# Shaping a nanobody against a Lachnospiraceae toxin

Let's begin with a phenylalanine. It sits on a strand of our target, a toxin from Lachnospiraceae, in a hydrophobic patch covered by the CDR3 loop of our starting nanobody. Every structure and binding outcome here is a computed prediction, with nothing measured at the bench.

Here is the target: MEVIIIKSTKDDIQFSTGYLMLDLDYDTSDIVERLKELTLAEYSETLIDKDDSNPPLLFVFGKSIDNKLVYIKLKIKGNTSKKILCLSFHYARHNMNFPYK

And here is the starting binder: EVQLLESGGGEVQPGGSLRLSCAASGFTFSTSVMSWYRQAPGKQREWVSTILNNGETAYAESVKGRFTISRDNAKNTLYLQMSSLRAEDTAVYYCAKLNPAPIFFGFTYEGLYYWGQGTLVTVKP

The predicted pose of the binder on its target:
Amino acid sequence: MEVIIIKSTKDDIQFSTGYLMLDLDYDTSDIVERLKELTLAEYSETLIDKDDSNPPLLFVFGKSIDNKLVYIKLKIKGNTSKKILCLSFHYARHNMNFPYK
Amino acid sequence: EVQLLESGGGEVQPGGSLRLSCAASGFTFSTSVMSWYRQAPGKQREWVSTILNNGETAYAESVKGRFTISRDNAKNTLYLQMSSLRAEDTAVYYCAKLNPAPIFFGFTYEGLYYWGQGTLVTVKP
Repeated sequence: MEVIIIKSTKDDIQFSTGYLMLDLDYDTSDIVERLKELTLAEYSETLIDKDDSNPPLLFVFGKSIDNKLVYIKLKIKGNTSKKILCLSFHYARHNMNFPYK
Repeated sequence: EVQLLESGGGEVQPGGSLRLSCAASGFTFSTSVMSWYRQAPGKQREWVSTILNNGETAYAESVKGRFTISRDNAKNTLYLQMSSLRAEDTAVYYCAKLNPAPIFFGFTYEGLYYWGQGTLVTVKP
């Protein structure tokens, strides 16, 4: 599984990937290990990627890490190989819904 | 078990219209993310349109303004209204239901869907 972490710059620093990494003492390999642990029960919703329709869908998960809810947004690329863009990995701003929990 | 059965394909002249239907069973249709894909001979399957469970829609640039995706939750049916058809729209059209459960057991974009058998659309030259 190939994973690319996309760090975004955000106005609210506490909801950034960098803040989470400092707070949890994480490097990118720690993020990758948490992504491998995702379950269907942690799936939250599907979104349409308004910026890039190739492929068109984004998948949102919520994972409890150290008793804090972490918002995770993924884009899955490739027809025959595992390639994942992790577009968000940061503390959640809001409660999340879990349709398969 | 998930079943998707496309119909409504056929031959049509350029500029013509067709409506494709996809009869769905074996899952809760009203809460599902549904898509249309198409595959021309010798080409990879390409995304056409998606409708989310909340009704939000999106279209590939090549079909935007000409195709309309819709759903009838009472009839468990997905539709694709196609108009202003062109020769490049000739393809087998597939109904697809998103399945998020196997996200971690074979991550490909096409592996995230249950697929119908397809219905052929031919736009004559």

Numbering runs sequentially along each chain, with no antibody scheme. Each mutant is made from the current lead, the best design so far.

## 1. Phe104→Leu

We start in CDR3, where the binder's Phe104 rests against target Leu38 and Phe61. Compared with the current lead, the binder carrying leucine shows essentially no change in predicted affinity, so the lead stays. Leu104 makes no lasting contact, which suggests that the ring's contacts are worth little in this version of the loop.

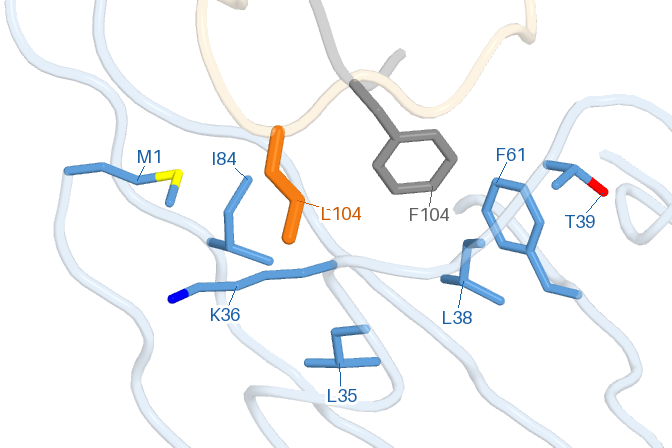
Phe104→Leu near target Leu38 and Phe61, with the old side chain gray, the new one orange and target residues blue. The close-ups each come from a single predicted structure, whose polar contacts are dashed; the discussion ignores those that don't recur across predictions.

## 2. Leu52→Phe, Thr57→Ile and Gly106→Pro

In CDR2, Leu52 leans on target Ile48 and Thr57 grazes it, while Gly106 in CDR3 brushes target Lys82. The predicted effect of these mutations, judged against the current lead, is a reduction in binding, and we drop them.

Phe52 spreads over target Thr46, Ile48 and Leu57, while Ile57 and Pro106 find no regular partner. The binder shifts, and its Val33 leaves target Thr46. The larger ring may force that move, though the proline could also reshape CDR3.

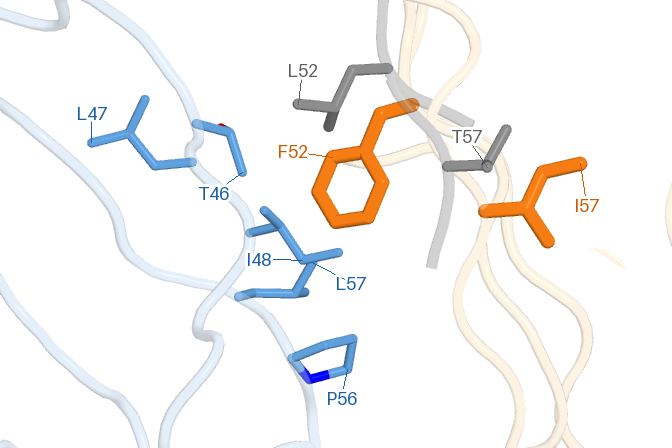
Leu52→Phe and Thr57→Ile beside target Thr46, Ile48 and Leu57.

## 3. Ala101→Pro

Ala101 in CDR3 touches Leu40, on a target helix. Proline, placed in the current lead, leaves predicted binding about where it was and is not kept. Pro101 meets target Tyr43 and Phe59, and binder Phe105 picks up contacts too. But binder Pro100 lets go of target Tyr43, and binder Ile103 of target Ile76, so gains and losses plausibly cancel.

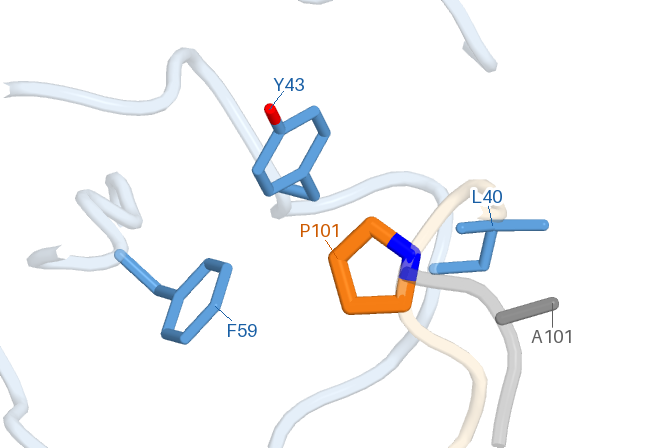
Ala101→Pro with target Leu40, Tyr43 and Phe59.

## 4. Phe107→Lys

Further along CDR3, Phe107 only skims target Lys82. With lysine here, the binder is predicted to hold the target about as firmly, and the lead stands. Lys107 hydrogen-bonds through its backbone to target Ser81. Trading a ring for a charge so cheaply suggests that this side chain is largely exposed to water.

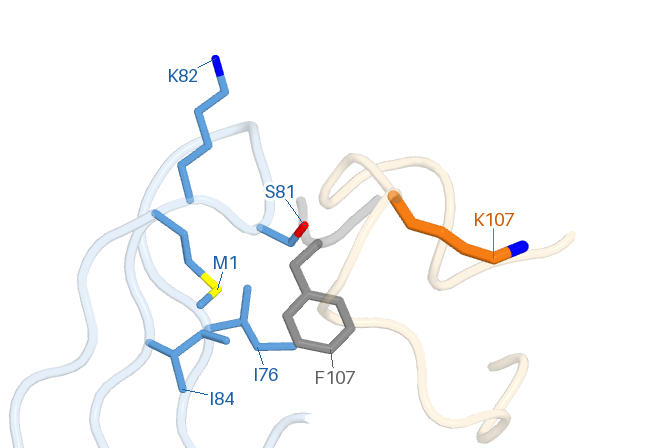
Phe107→Lys near target Ser81 and Lys82.

## 5. Gly106→Asp

Next door, binder Gly106 also lies at the fringe of target Lys82. Relative to the current lead, the aspartate mutant shows much the same predicted affinity, so we leave it behind. You might expect a salt bridge, but Asp106 still only grazes the lysine. Both charges probably remain comfortably solvated.

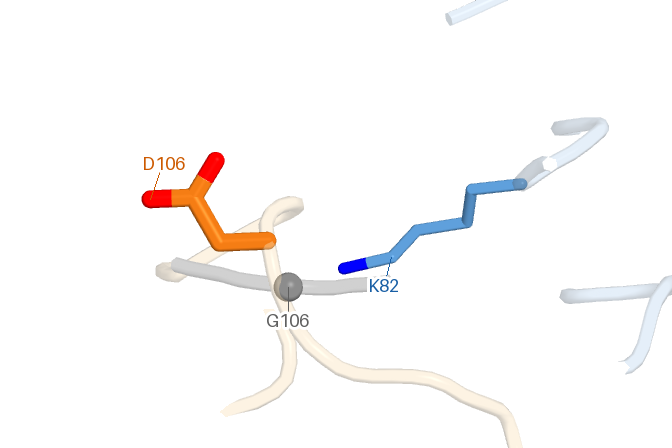
Gly106→Asp beside target Lys82.

## 6. Leu52→Gln, Glu56→Tyr and Phe107→Met

Leu52 and Glu56 in CDR2 both press on target Ile48, while binder Phe107 skims target Lys82. The computed effect on binding is a large reduction, and the current lead remains.

Gln52 still reaches target Ile48, but Tyr56 hardly does, and Met107 stays peripheral. A polar amide is a poor partner for isoleucine, so weaker hydrophobic cover is a likely cause, although we cannot separate the mutations.

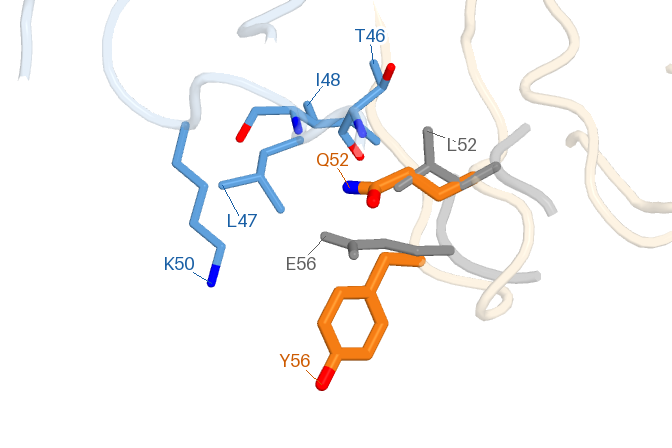
Leu52→Gln and Glu56→Tyr around target Ile48 and Lys50.

## 7. Leu112→Asp

Late in CDR3, Leu112 sits against target Ile76 and Phe59, the phenylalanine we began with. Aspartate here shifts predicted binding unfavorably and is discarded. Asp112 keeps no stable contact, the binder moves, and its Ile103, Thr108 and Tyr109 all lose contacts. Presumably a carboxylate cannot shed its water to lie on such an oily surface.

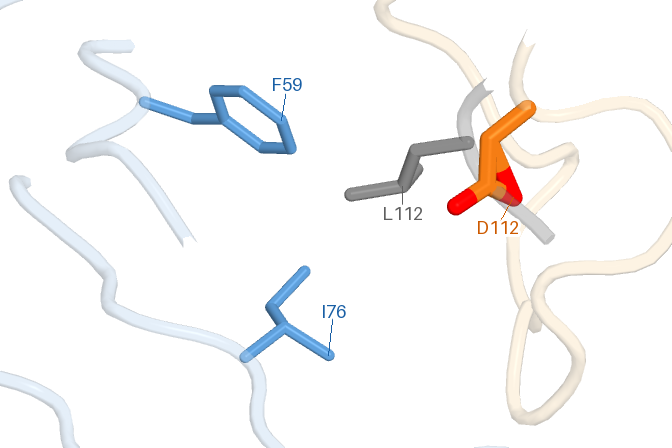
Leu112→Asp with target Phe59 and Ile76.

## 8. Leu52→Tyr, Phe104→Gln and Tyr109→Phe

Binder Leu52 covers target Ile48, and binder Phe104 covers target Leu38 and Phe61. Tyr109 in CDR3 lies on target Pro55 and pairs backbones with target Gly78. With these mutations, the binder is predicted to hold the target far less firmly, so the lead is unchanged. The mutant cannot be placed reliably on the target, leaving us no contacts to explain the loss.

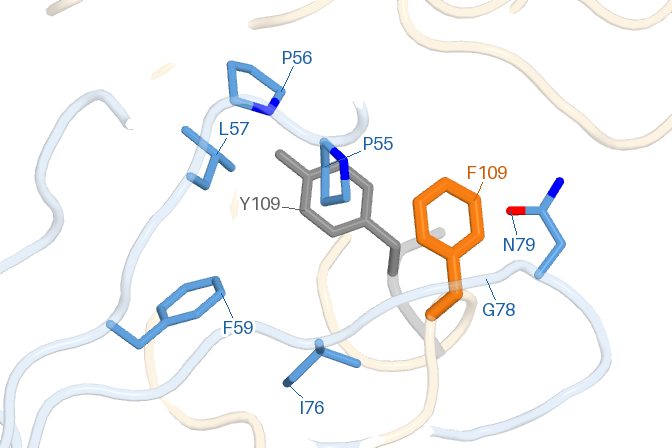
Tyr109→Phe near target Pro55, Pro56 and Gly78.

## 9. Ala58→Met

Back in CDR2, little Ala58 sits against target Ile48. Compared with the current lead, the methionine mutant shows a large loss of predicted affinity, and we set it aside. Met58 keeps that contact and adds target Lys50, while binder Thr108 loses target Asn79. The contacts alone don't explain so large a drop; perhaps the longer side chain fits only with strain.

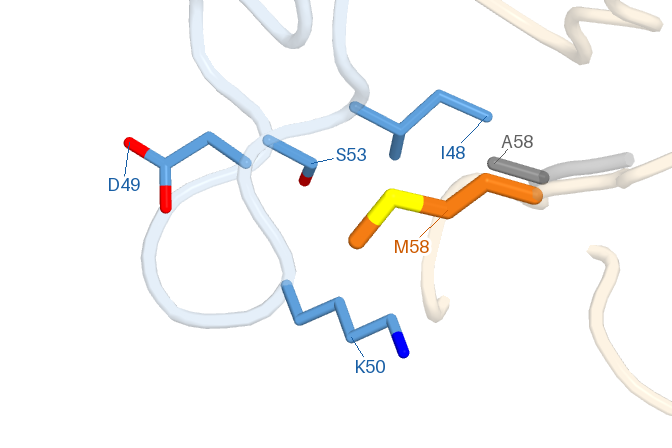
Ala58→Met beside target Ile48, Asp49 and Lys50.

## 10. Pro100→Ile

The binder's Pro100, in CDR3, nestles among the target's Leu40, Tyr43 and Tyr100. The predicted effect of isoleucine on binding is an improvement, and this mutant becomes the current lead.

Ile100 keeps target Leu40 and Tyr43 and reaches Phe59 in place of Tyr100, although binder Ala101 slips off Leu40. A larger, branched side chain may fill this hydrophobic space better, and removing proline may also relax the backbone.

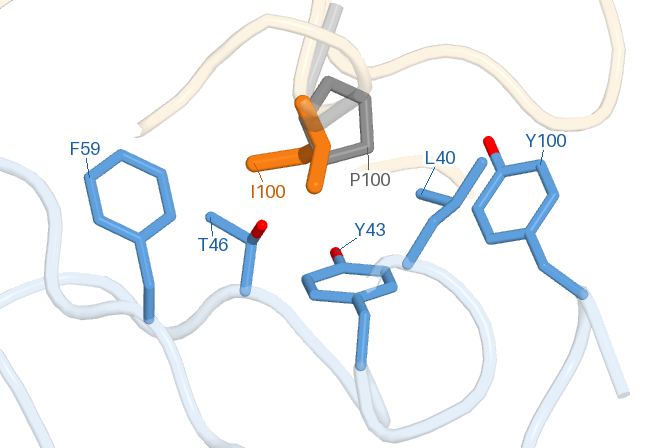
Pro100→Ile among target Leu40, Tyr43, Phe59 and Tyr100.

## 11. Ala58→Leu, Ile103→Val and Phe107→Tyr

Binder Ala58 touches target Ile48. In CDR3, Ile103 spans target Phe61 and Ile76, and Phe107 brushes target Ile76 and Lys82. Placed in the current lead, these mutations shift predicted binding sharply for the worse and are dropped. No trustworthy arrangement of the complex emerges. Crowding at position 58 would fit the methionine result, but the shorter valine or the tyrosine could contribute.

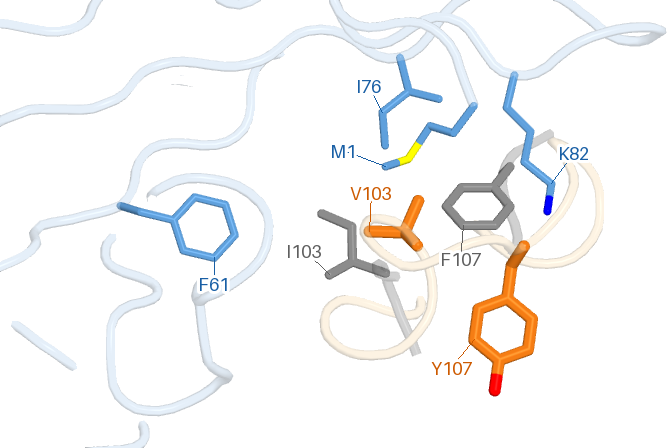
Ile103→Val and Phe107→Tyr near target Phe61, Ile76 and Lys82.

## 12. Leu98→His, Ala101→Gly and Tyr109→Ile

These are all in CDR3. Leu98 contacts target Thr46 and Phe59, Ala101 grazes target Leu40, and Tyr109 lies on target Pro55 and Pro56 while bonding to Gly78. So mutated, the binder is predicted to grip much less firmly, and we keep the lead.

His98 retains only target Phe59, and Gly101 has no steady partner. Ile109 moves to target Ile76 and Lys82, giving up the backbone bond. That loss, or a polar ring on the hydrophobic patch, could account for the drop.

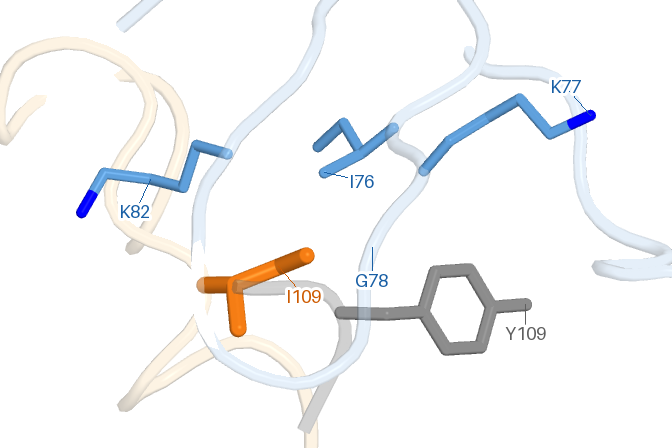
Tyr109→Ile near target Ile76, Gly78 and Lys82, with the old binder laid onto the new pose.

## 13. Pro102→Gly

Pro102 in CDR3 has no consistent contact with the target. Against the current lead, the binder carrying glycine shows a gain in predicted affinity, and we carry it forward.

Gly102 merely brushes target Lys82. Meanwhile binder Glu56 loses a salt bridge to target Lys50, and binder Tyr109 leaves target Pro56, so the contacts don't explain the gain. Possibly glycine lets the loop settle into a shape that proline resists.

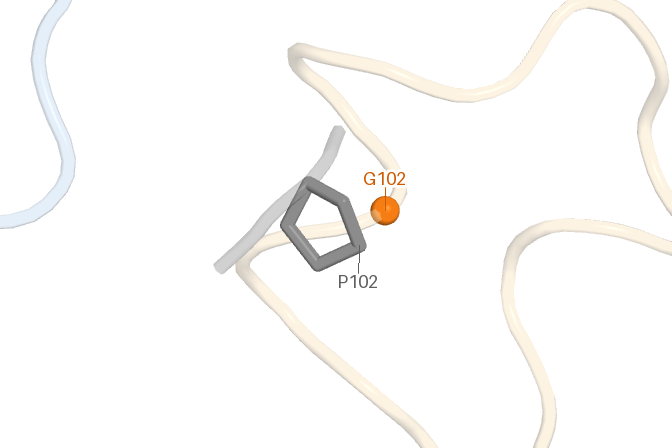
Pro102→Gly, with no target residue close enough to be drawn.

## 14. Val33→Asp, Leu52→Ile and Leu112→Thr

Val33 in CDR1 touches target Thr46. Binder Leu52 meets target Ile48, and binder Leu112 meets target Phe59 and Ile76. The modelled effect on binding is a steep reduction, so the current lead stays.

Asp33 gains a hydrogen bond to target Thr46, and Ile52 preserves its contact. But Thr112 scarcely reaches target Ile76, and binder Ile103 loses target Phe61. As with aspartate at 112, uncovering the hydrophobic patch is a plausible cost, though the new charge at 33 may add to it.

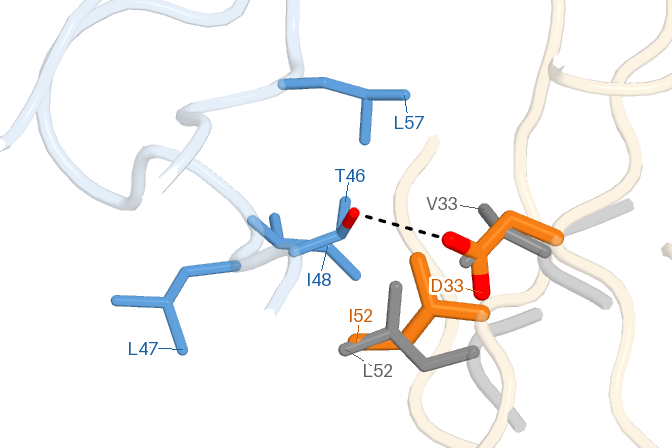
Leu52→Ile and Val33→Asp beside target Thr46 and Ile48.

## 15. Ile103→Phe, Tyr109→Ala and Tyr113→Lys

In CDR3, Ile103 now lies on target Phe59 and Phe61, with a backbone hydrogen bond to Lys82. Binder Tyr109 engages target Pro55, Ile76 and Gly78, and binder Tyr113 grazes target Leu57. Together, the mutations shift predicted binding unfavorably, and none is kept.

Phe103 contacts target Phe61, Leu74 and Ile76, but its backbone bond is gone. Ala109 loses the bond to target Gly78 and makes only glancing contacts, and Lys113 makes none that last. The loop has probably lost some anchoring.

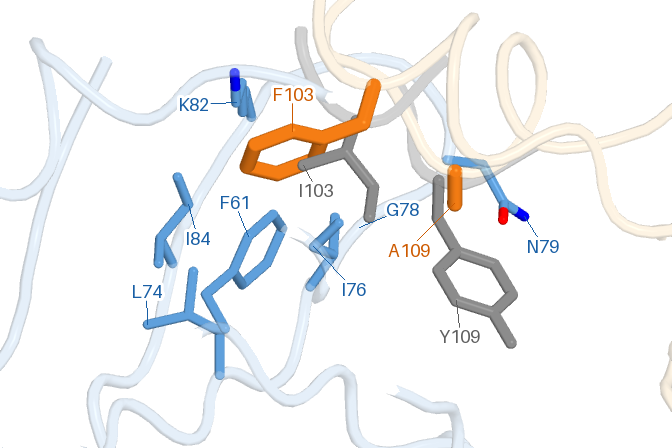
Ile103→Phe and Tyr109→Ala near target Phe61, Leu74, Ile76 and Gly78.

## 16. Ala58→Met

Here is a mutation we have seen, now with a different CDR3, and binder Ala58 still rests on target Ile48. With methionine, the binder is predicted to hold the target less firmly, and alanine stays. Met58 touches target Ile48, Asp49 and Lys50. Broader contact has brought a poorer result in both backgrounds, which suggests limited room here.

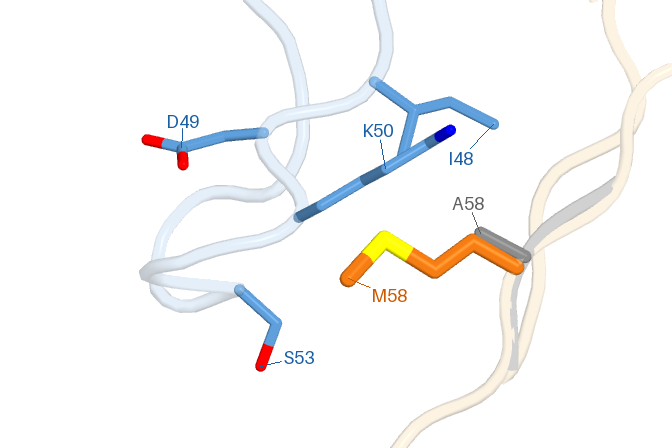
Ala58→Met with target Ile48, Asp49, Lys50 and Ser53.

## 17. Phe104→Leu, Gly106→Ala and Thr108→Asn

In CDR3, Phe104 covers target Leu38, Thr39, Leu40 and Phe61. Binder Gly106 makes a backbone hydrogen bond to target Lys82, and binder Thr108 touches target Asn79 and Thr80. Compared with the current lead, this mutant shows a gain in predicted affinity and takes its place.

Leu104 gives up target Leu40 but adds a backbone bond to Lys82, and Ala106 keeps its own. Asn108 hydrogen-bonds to the backbone of target Asn79 and touches Ser81. Better polar pairing with this target loop may be the reason. Leucine alone is neutral in the starting design, so the gain may depend on its companions or on the altered CDR3.

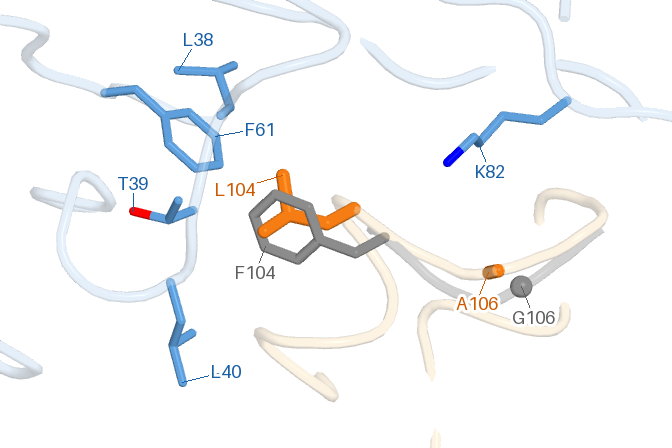
Phe104→Leu and Gly106→Ala near target Leu38, Phe61 and Lys82.

## 18. Thr57→Leu, Asn108→Leu and Tyr109→Trp

Binder Thr57 grazes target Ile48, and binder Asn108 bonds to target Asn79. Binder Tyr109 lies on target Pro55 and Lys77 while pairing with Gly78. Judged against the current lead, the predicted effect is a reduction in binding, and the mutations are dropped.

The binder's Leu57 and Trp109 have no steady partners, while its Leu108 turns to target Met1 and Lys82. Binder Ile103 and Leu104 lose their backbone bonds to that lysine. The new side chains seem to pull CDR3 out of register.

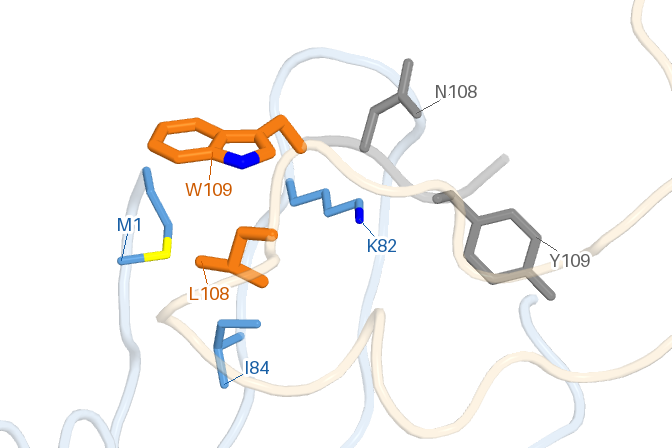
Asn108→Leu and Tyr109→Trp near target Met1, Lys82 and Ile84, with the old binder laid onto the new pose.

## What this target wants

The best design is mutant 17, which carries Pro100→Ile, Pro102→Gly, Phe104→Leu, Gly106→Ala and Thr108→Asn. It is predicted to bind far better than the start, with a confidently modelled interface.

Here is its sequence: EVQLLESGGGEVQPGGSLRLSCAASGFTFSTSVMSWYRQAPGKQREWVSTILNNGETAYAESVKGRFTISRDNAKNTLYLQMSSLRAEDTAVYYCAKLNIAGILFAFNYEGLYYWGQGTLVTVKP

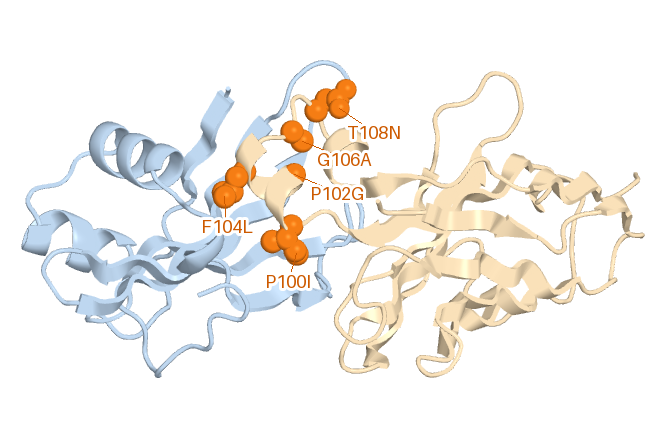
The final complex, with the target pale blue, the binder pale orange and side chains that differ from the start as orange spheres.

So what do the predictions favor? At the center, they favor aliphatic side chains at binder positions 98, 100, 103, 104 and 112, covering target Phe59, Phe61 and their neighbors Leu40, Tyr43 and Ile76. Within that loop, glycine is preferred to proline at 102.

Alongside, they favor hydrogen bonds to the target loop from Gly78 to Lys82, supplied by the CDR3 backbone and binder Asn108. Tyrosine is the safest choice at binder position 109, although its replacements are only tested alongside other mutations. Positions 106 and 107 tolerate charge in the starting design without gaining from it.

Around target Thr46 and Ile48, they favor compact, nonpolar cover from binder Val33, Leu52 and Ala58, while framework Trp47, never varied, rests on target Ser53 and Pro56. The clearest things to avoid are a long side chain at binder position 58 and a negative charge at 112. Aromatic or polar replacements at 52 also look unfavorable, though that evidence comes only from combined mutations.